Interviewer: The target is the chaperone LpfB from Salmonella typhimurium: GGVALSSTRVIYDGSRKEASLTVNNKSTTDEFLIQSWIDDANGNKKTPFIITPPLFKLSPTKNNVLRIVNTTNTLPQDRESVYWINVKAIPAKSEDAEAKNVLQIAVRTRLKLFYRPAGLKGNSMDGWNKLQFTSAGANQIKVENPSAFNLTFNKFYANGRDIEKTGMVPAKGSLNIELPAGTGKVSEVKYNIINDFGTAGDMLTQRVN

The starting design is a 90-residue minibinder: MSEENKKYNVTLPRPMNIEDNGDGGEVFIDVTETLKGKGVTKKEIEELRKKSEEAVEKFAKDYAKEKNAKFILIRDGNNYTLKRLRKEEQ

Modelled complex:
């Protein structure tokens, strides 16, 4: 029991003025101080977004809505941009505040915020089978993503071997996937991609060139 | 004054990284357990460390139950990693 968020990612629709994320206190007894902020991949908090309220108390069994607002006109309009939402839940009262000894557990959740320009054609699924795979050095596969959407792997198999350490292929960008030593030449990959709702799509098969 | 009777005020954070890749690594979670002891002896510090370890284990078990998934808790000194086991490993 504790604080839960309403989603595992947030899609910011570029045609709208804001996006939202619900914070739910599932505890029947504990109050939390909720701190939220947005940063980039390097942890830089100077971003085109604000999140409000940045700090509030959340009573047992209650929820509150975080609002995310794009404050600039500087983001690319030909592709998705990615940022991260951080929500930190800090116990408002220690488990045993009167005791000689105090034990506190603070939890920070960090999830992706995708800014999706209004003018993008199609949807993220359209690019899933257009990922391009090539061998890159001794134990790497280069994945190129020609689509305008960021695509995150759920499962990834190289010649039938489950590769756990994958990631997100940036819109109009690439990702190098490290293969275990001794994998050999990979001719085929099988994978699925995480959709807008945080669930995995159907498995796809592609050749490695 | 013997070392076993000496009293300390301690604050000890215990970070835990959660590797919940059941969603393709979409969500990163970190947890900081903070242990505070006021006027405690060396023996009492060890008792607090044991209570802290039990609290981390309980948090991990509760987290796994809430996610309806199996996790493994990995300890490296004062640092913990809670890693989701992949479905084929369950």
């Amino acid at each position: 029991g504790g604080v839960a968020l309403s989603s595992t990612r947030v899609i910011y629709d570029g045609s709208r003025k804001e996006a939202s994320l619900t914070v739910n206190n599932k505890s029947t007894t504990d109050e939390f101080l909720i701190q939220s902020w947005i940063d980039d991949a390097n942890g830089n908090k100077k971003t085109p977004f604000i999140i409000t309220p940045p700090l509030f108390k959340l009573s047992p069994t209650k929820n509150n809505v975080l609002r995310i607002v794009n404050t600039t006109n500087t983001l690319p309009q030909d592709r998705e941009s990615v940022y991260w939402i951080n929500v930190k839940a800090i116990p408002a009262k220690s488990e045993d505040a009167e005791a000689k000894n105090v034990l506190q557990i603070a939890v920070r959740t960090r999830l992706k915020l995708f800014y999706r320009p209004a003018g993008l054609k199609g949807n993220s699924m359209d690019g899933w089978n257009k990922l391009q795979f090539t061998s890159a050095g001794a134990n790497q596969i280069k994945v190129e993503n020609p689509s305008a959407f960021n695509l995150t792997f759920n499962k990834f198999y190289a010649n039938g071997r489950d590769i756990e350490k994958t990631g997100m292929v940036p819109a109009k960008g690439s990702l190098n996937i490290e293969l275990p030593a001794g994998t050999g030449k990979v001719s085929e990959v099988k994978y699925n991609i995480i959709n807008d709702f945080g669930t995995a799509g159907d498995m796809l098969t592609q050749r490695v060139n | 004054m013997s070392e076993e009777n000496k009293k300390y005020n301690v604050t000890l954070p215990r970070p835990m990284n959660i590797e919940d890749n059941g969603d393709g690594g979409e969500v990163f979670i970190d947890v900081t357990e903070t242990l505070k002891g006021k006027g405690v002896t060396k023996k009492e510090i060890e008792e607090l460390r044991k209570k802290s370890e039990e609290a981390v284990e309980k948090f991990a078990k509760d987290y796994a139950k809430e996610k309806n998934a199996k996790f493994i808790l990995i300890r490296d000194g004062n640092n913990y990693t809670l890693k989701r086991l992949r479905k084929e490993e369950q």

How does it sit?

Designer: Its second strand pairs, backbone to backbone, with the target from Lys100 to Arg110. Binder side chains cover the target's hydrophobic Leu103, Ile105 and Val107, with salt bridges on either side. All structures and binding effects here are computed predictions, not experimental findings.

Interviewer: What does Phe28Glu/Ile29Glu/Arg86Lys do to the binder?

Designer: Phe28 pairs with and lies against target Arg110, Ile29 grazes target Thr109, and Arg86 forms a salt bridge with target Asp162. Predicted affinity rises, making this the best design so far. Glu28 adds a salt bridge to Arg110, Glu29 hydrogen-bonds to Thr109, and Lys86 bridges to target Glu164. These polar matches may help, though their contributions cannot be separated.

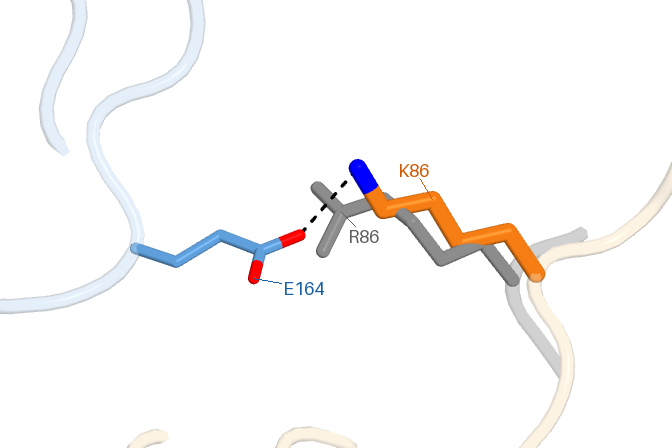
Arg86Lys beside target Glu164, with the old side chain gray, the new one orange and the target blue. Only one of the repeated predictions is pictured each time, with dashes for its possible hydrogen bonds; only those that persist from model to model count as bonds in the text.

Interviewer: Building on that, what about Gly25Gln/Lys36Asn/Ser52Thr?

Designer: Lys36 pairs with the backbone of target Val102, while Gly25 and Ser52 brush target Lys112 and Leu103. Predicted affinity is far lower, so the variant is dropped. It cannot be placed reliably on the target, leaving no contacts to explain why.

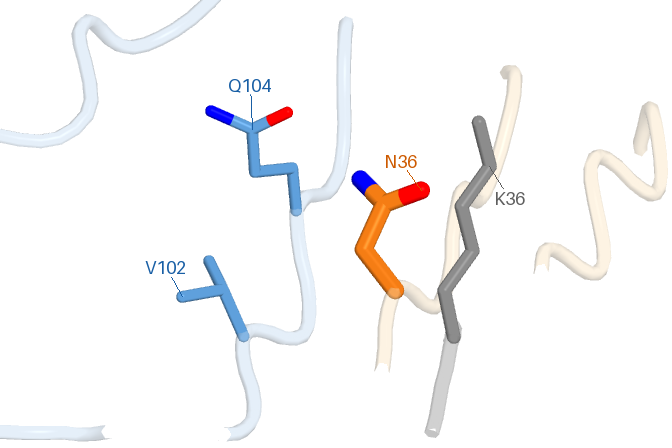
Lys36Asn with target Val102 and Gln104.

Interviewer: And Glu26Asp/Glu28Lys/Lys38Pro?

Designer: Glu26 bridges to target Arg9 and Lys112, Glu28 bridges to target Arg110, and Lys38 pairs with target Lys100. Predicted affinity is probably lower, and nothing is kept. Asp26 retains both bridges, Lys28 loses the one to Arg110, and Pro38 loses the backbone bond. Proline has no amide hydrogen and may fray the strand's end.

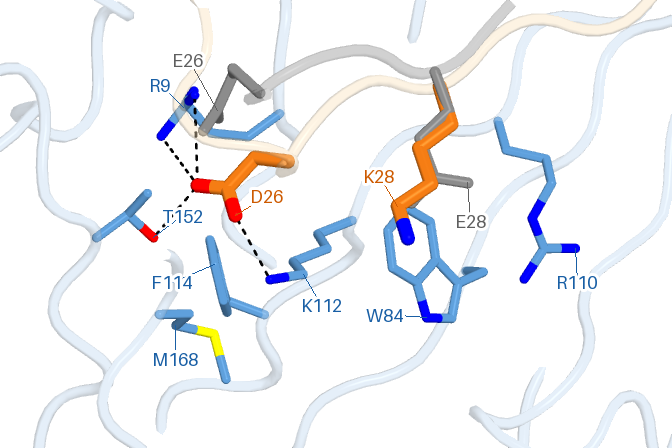
Glu26Asp/Glu28Lys near target Arg9, Arg110 and Lys112.

Interviewer: How does Thr32Ile/Glu33Tyr/Ala55Val fare?

Designer: Thr32 pairs with target Ala106, Glu33 lies against target Leu103 and Ile105, and Ala55, in the first helix, touches Leu103. Predicted affinity probably falls, so this is set aside. Ile32 and Tyr33 keep those contacts, but Val55 meets Ile105, while binder Leu35 loses Leu103 and binder Phe59 loses Ile105. The added bulk may displace existing packing.

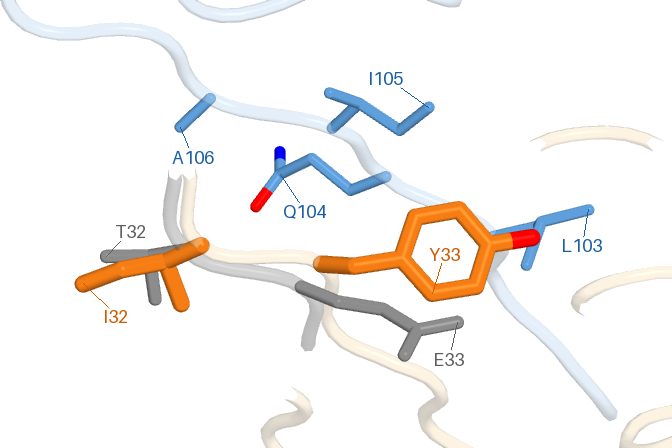
Thr32Ile/Glu33Tyr along target Leu103 to Ala106.

Interviewer: What happens with Glu28Lys/Glu29Ile/Glu33Phe?

Designer: Glu28 bridges to target Arg110, Glu29 hydrogen-bonds to target Thr109, and Glu33 covers target Leu103 and Ile105. This variant is expected to be a stronger binder and becomes the best design so far. Lys28 keeps only the backbone pairing, Ile29 makes faint contact, and Phe33 rests on Ile105. Replacing carboxylates with nonpolar groups beside a hydrophobic strand plausibly outweighs the lost polar bonds, but no substitution is isolated.

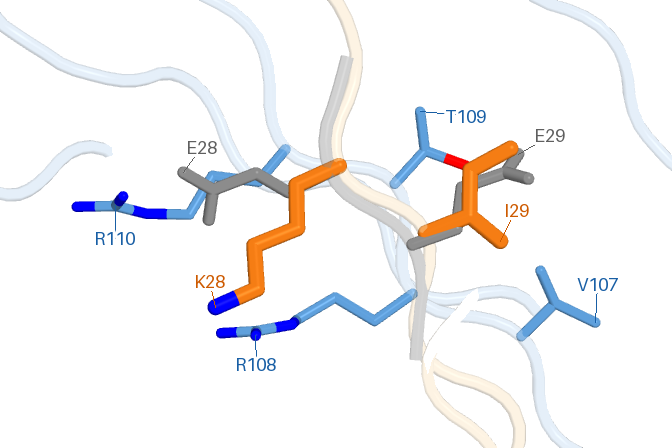
Glu28Lys/Glu29Ile along target Val107 to Arg110.

Interviewer: From there, Glu26Asn/Thr34Trp/Leu35Trp?

Designer: Glu26 bridges to target Arg9 and Lys112, Thr34 pairs with target Gln104, and Leu35 touches target Leu103. Predicted affinity falls sharply, and the variant is discarded. Asn26 has only a hydrogen bond to Lys112. Both tryptophans lie on the target strand, but binder Phe59 loses target Val107. Lost charge pairing and crowding could both contribute.

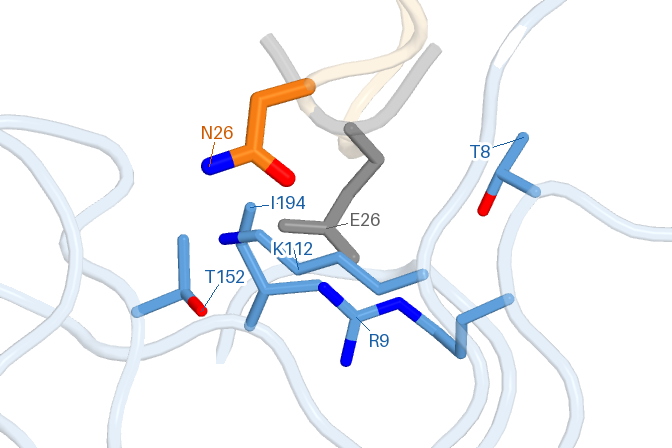
Glu26Asn near target Arg9, Lys112 and Thr152.

Interviewer: What about Thr34His/Lys38Tyr/Lys51Gln?

Designer: Thr34 and Lys38 pair with target Gln104 and Lys100, while Lys51, in the helix, has no steady partner. Predicted affinity is about the same, so the best design so far stands. Both pairings survive, presumably because they use the backbone. Gln51 hydrogen-bonds to target Asn101, but salt bridges are lost elsewhere.

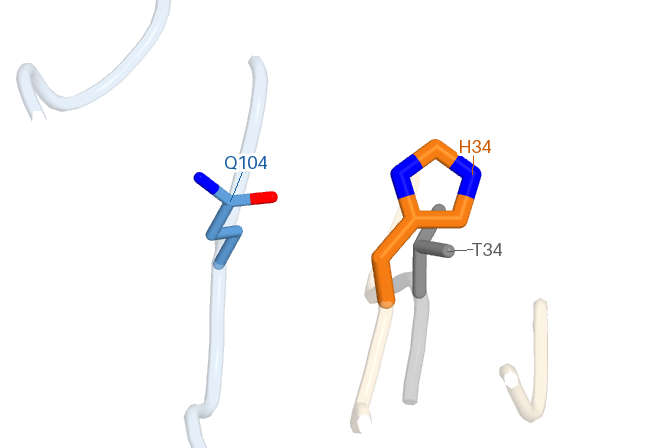
Thr34His with target Gln104.

Interviewer: And Pro13Ile/Asn21Tyr/Lys86Arg?

Designer: Pro13, in the first strand, has no steady target contact. In the loops, Asn21 skims target Asn154, and Lys86 bridges to target Asp162 and Glu164. Predicted affinity is higher, and all three substitutions carry forward. Tyr21 rests against target Thr8, Arg86 bridges to Asp162 while lying along Glu164, and Ile13 still lacks a partner. The added packing may help, as might replacing proline with a residue suited to strands.

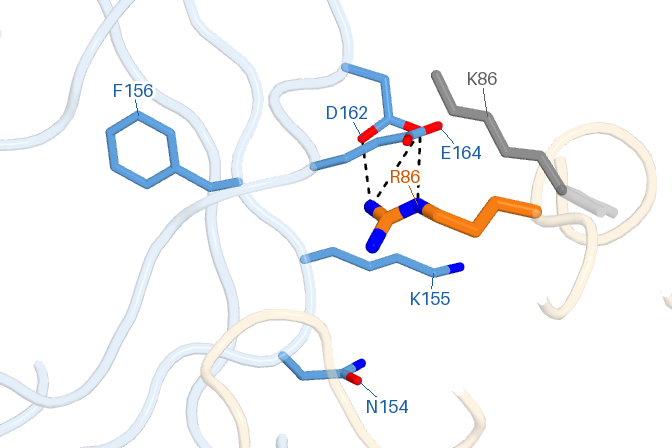
Lys86Arg near target Lys155, Asp162 and Glu164.

Interviewer: How does Val31Tyr/Thr34Met/Glu66Thr compare with that?

Designer: Val31 touches target Val107, Thr34 pairs with target Gln104, and Glu66 bridges to target Lys26. Predicted affinity hardly moves, and the variant is not kept. Tyr31 also reaches target Ile105, and Met34 lies against Gln104. Losing the Lys26 bridge and contacts with target Lys100 may offset that packing.

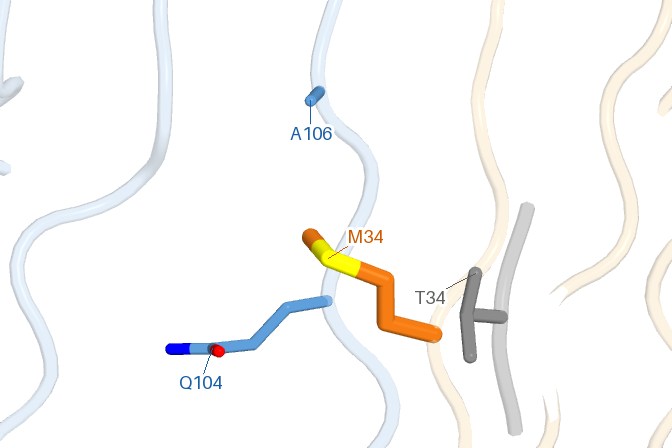
Thr34Met with target Gln104 and Ala106.

Interviewer: What does Glu26Trp/Lys38Tyr/Gln90Leu do?

Designer: Glu26 now bridges to target Arg9 and touches target Ile194, Lys38 pairs with target Lys100, and Gln90 has no steady contact. Predicted affinity stays level, so nothing carries forward. Tyr38 keeps the pairing, while Trp26 and Leu90 only graze the target. New backbone hydrogen bonds from binder Gly24 and Gly25 may compensate for the lost bridge.

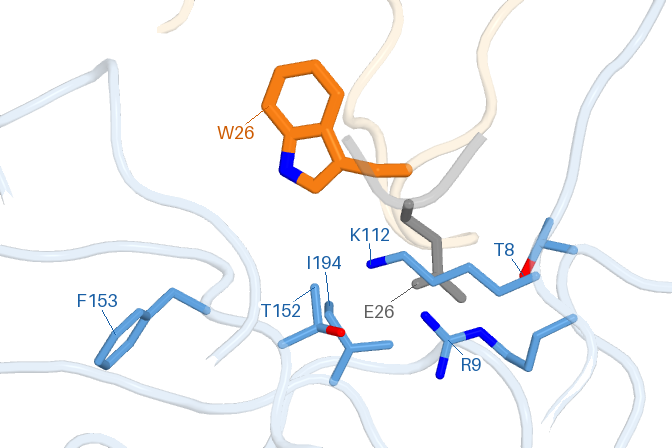
Glu26Trp near target Arg9, Thr152 and Ile194.

Interviewer: And Gly24Gln/Lys28Leu/Phe33Met?

Designer: Gly24 sits lightly against the target near Phe153 and Thr166, Lys28 pairs with target Arg110, and Phe33 covers target Ile105. This is expected to be a much weaker binder and is dropped. The pose changes: Gln24 meets target Ile194, Leu28 pairs with target Arg108, and Met33 touches target Asn101. The strand appears to slip out of register, perhaps because the loop gains bulk while the aromatic contact disappears.

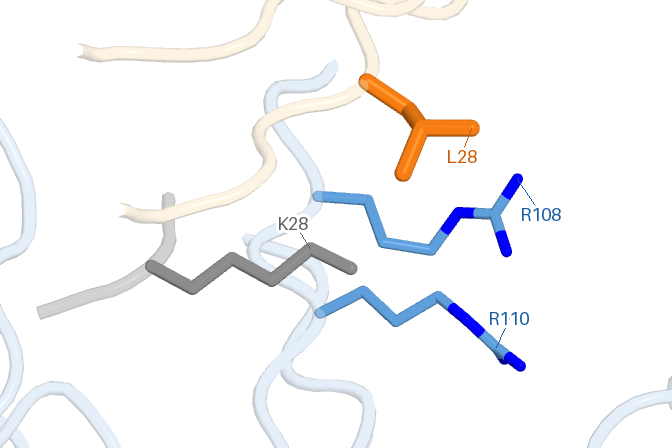
Lys28Leu with target Arg108 and Arg110, the old binder overlaid on the new pose.

Interviewer: What about Glu26Gly/Lys28Leu/Lys38Asp?

Designer: Glu26 bridges to target Arg9, and the lysines pair with target Arg110 and Lys100. Predicted affinity is essentially unchanged, so the best design so far stays. Gly26 hydrogen-bonds through its backbone to target Lys112, and Leu28 both pairs with and leans on Arg110, possibly balancing the lost bridge and Asp38's lost pairing. Leu28 therefore need not shift the strand.

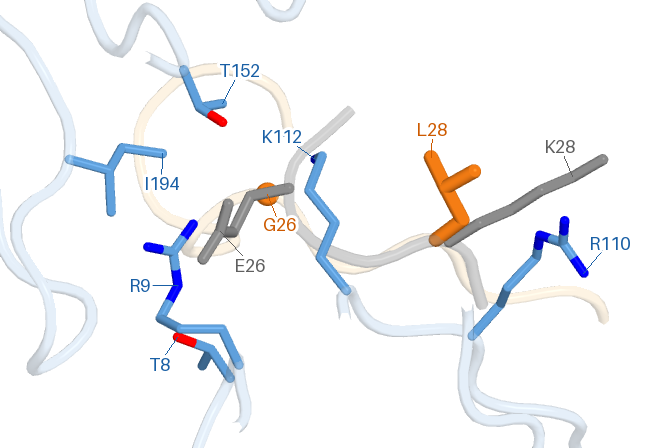
Glu26Gly/Lys28Leu near target Arg9, Arg110 and Lys112.

Interviewer: How does Gly24Ser/Glu26Trp/Thr32Met fare?

Designer: Gly24 brushes target Phe153, Glu26 bridges to target Arg9, and Thr32 pairs with target Ala106. Predicted affinity is similar, and the variant is left aside. Ser24 and Trp26 hydrogen-bond to the Phe153 backbone, Trp26 lies against target Asn154 and Ile194, and Met32 keeps its pairing. The new loop contacts seem to stand in for the bridge.

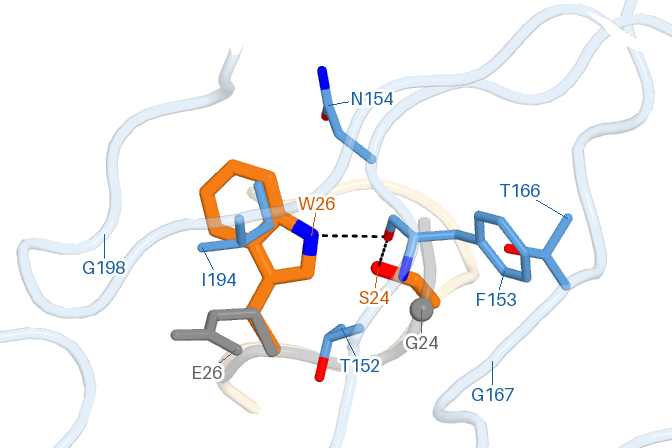
Gly24Ser/Glu26Trp near target Phe153, Asn154 and Ile194.

Interviewer: What happens with Gly24Gln/Val31Lys/Arg86Trp?

Designer: Gly24 skims target Thr166, Val31 touches target Val107, and Arg86 bridges to target Asp162. Predicted affinity falls, so none is adopted. Gln24 hydrogen-bonds to target Asn154, Glu164 and Thr166, Lys31 stays on Val107, and Trp86 trades the bridge for packing around Glu164. Binder Ala55 and Phe59 lose target Leu103 and Ile105. A charge on the hydrophobic patch and the missing bridge may cost more than the new contacts return.

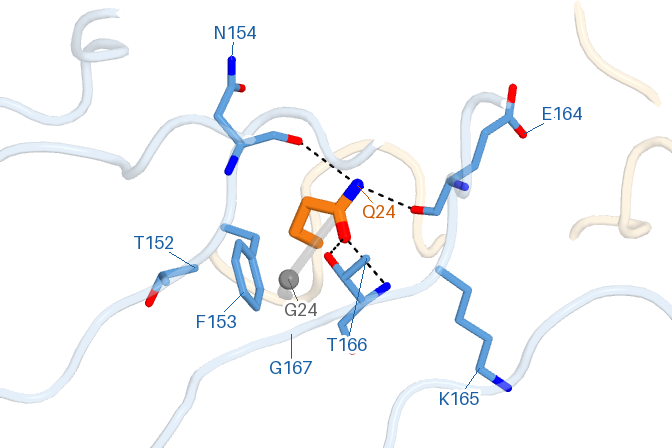
Gly24Gln near target Asn154, Glu164 and Thr166.

Interviewer: Which design is best overall?

Designer: The one carrying Pro13Ile/Asn21Tyr/Phe28Lys/Glu33Phe, with positions 29 and 86 back at their original residues. Its modelled interface is confident, and its predicted affinity is far higher than at the start. Its sequence is: MSEENKKYNVTLIRPMNIEDYGDGGEVKIDVTFTLKGKGVTKKEIEELRKKSEEAVEKFAKDYAKEKNAKFILIRDGNNYTLKRLRKEEQ

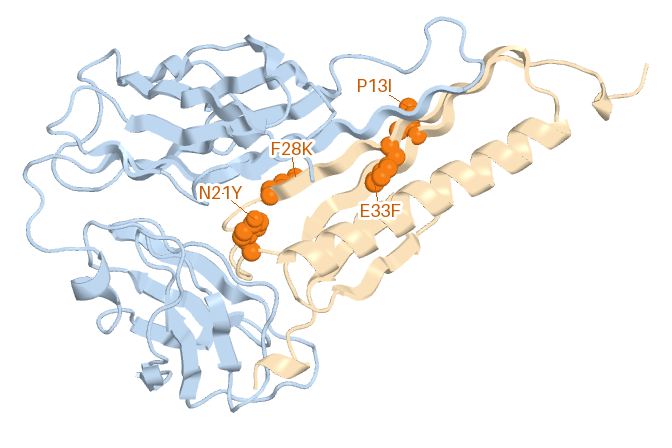
The final complex, target pale blue and binder pale orange, with side chains that differ from the start as orange spheres.

Interviewer: So what does this target want from a binder?

Designer: The predictions favor a strand whose even positions, 28 to 38, pair in register with target Arg110 back to Lys100. Positions 28, 32, 34 and 38 accept varied side chains. Nonpolar binder residues Val31, Phe33 and Leu35, backed by Ala55 and Phe59, cover target Val107, Ile105 and Leu103. At the edges, the favored design puts Tyr21 on target Thr8 and a positive residue at 86 near target Asp162 and Glu164, while binder Glu26 is replaceable when other loop contacts form.

Because substitutions come in groups, the cautions are inferences. The predictions lean against proline at 38, glutamine at 24, charge on the hydrophobic patch, and combinations of bulky residues that loosen the helix's contact with the target strand.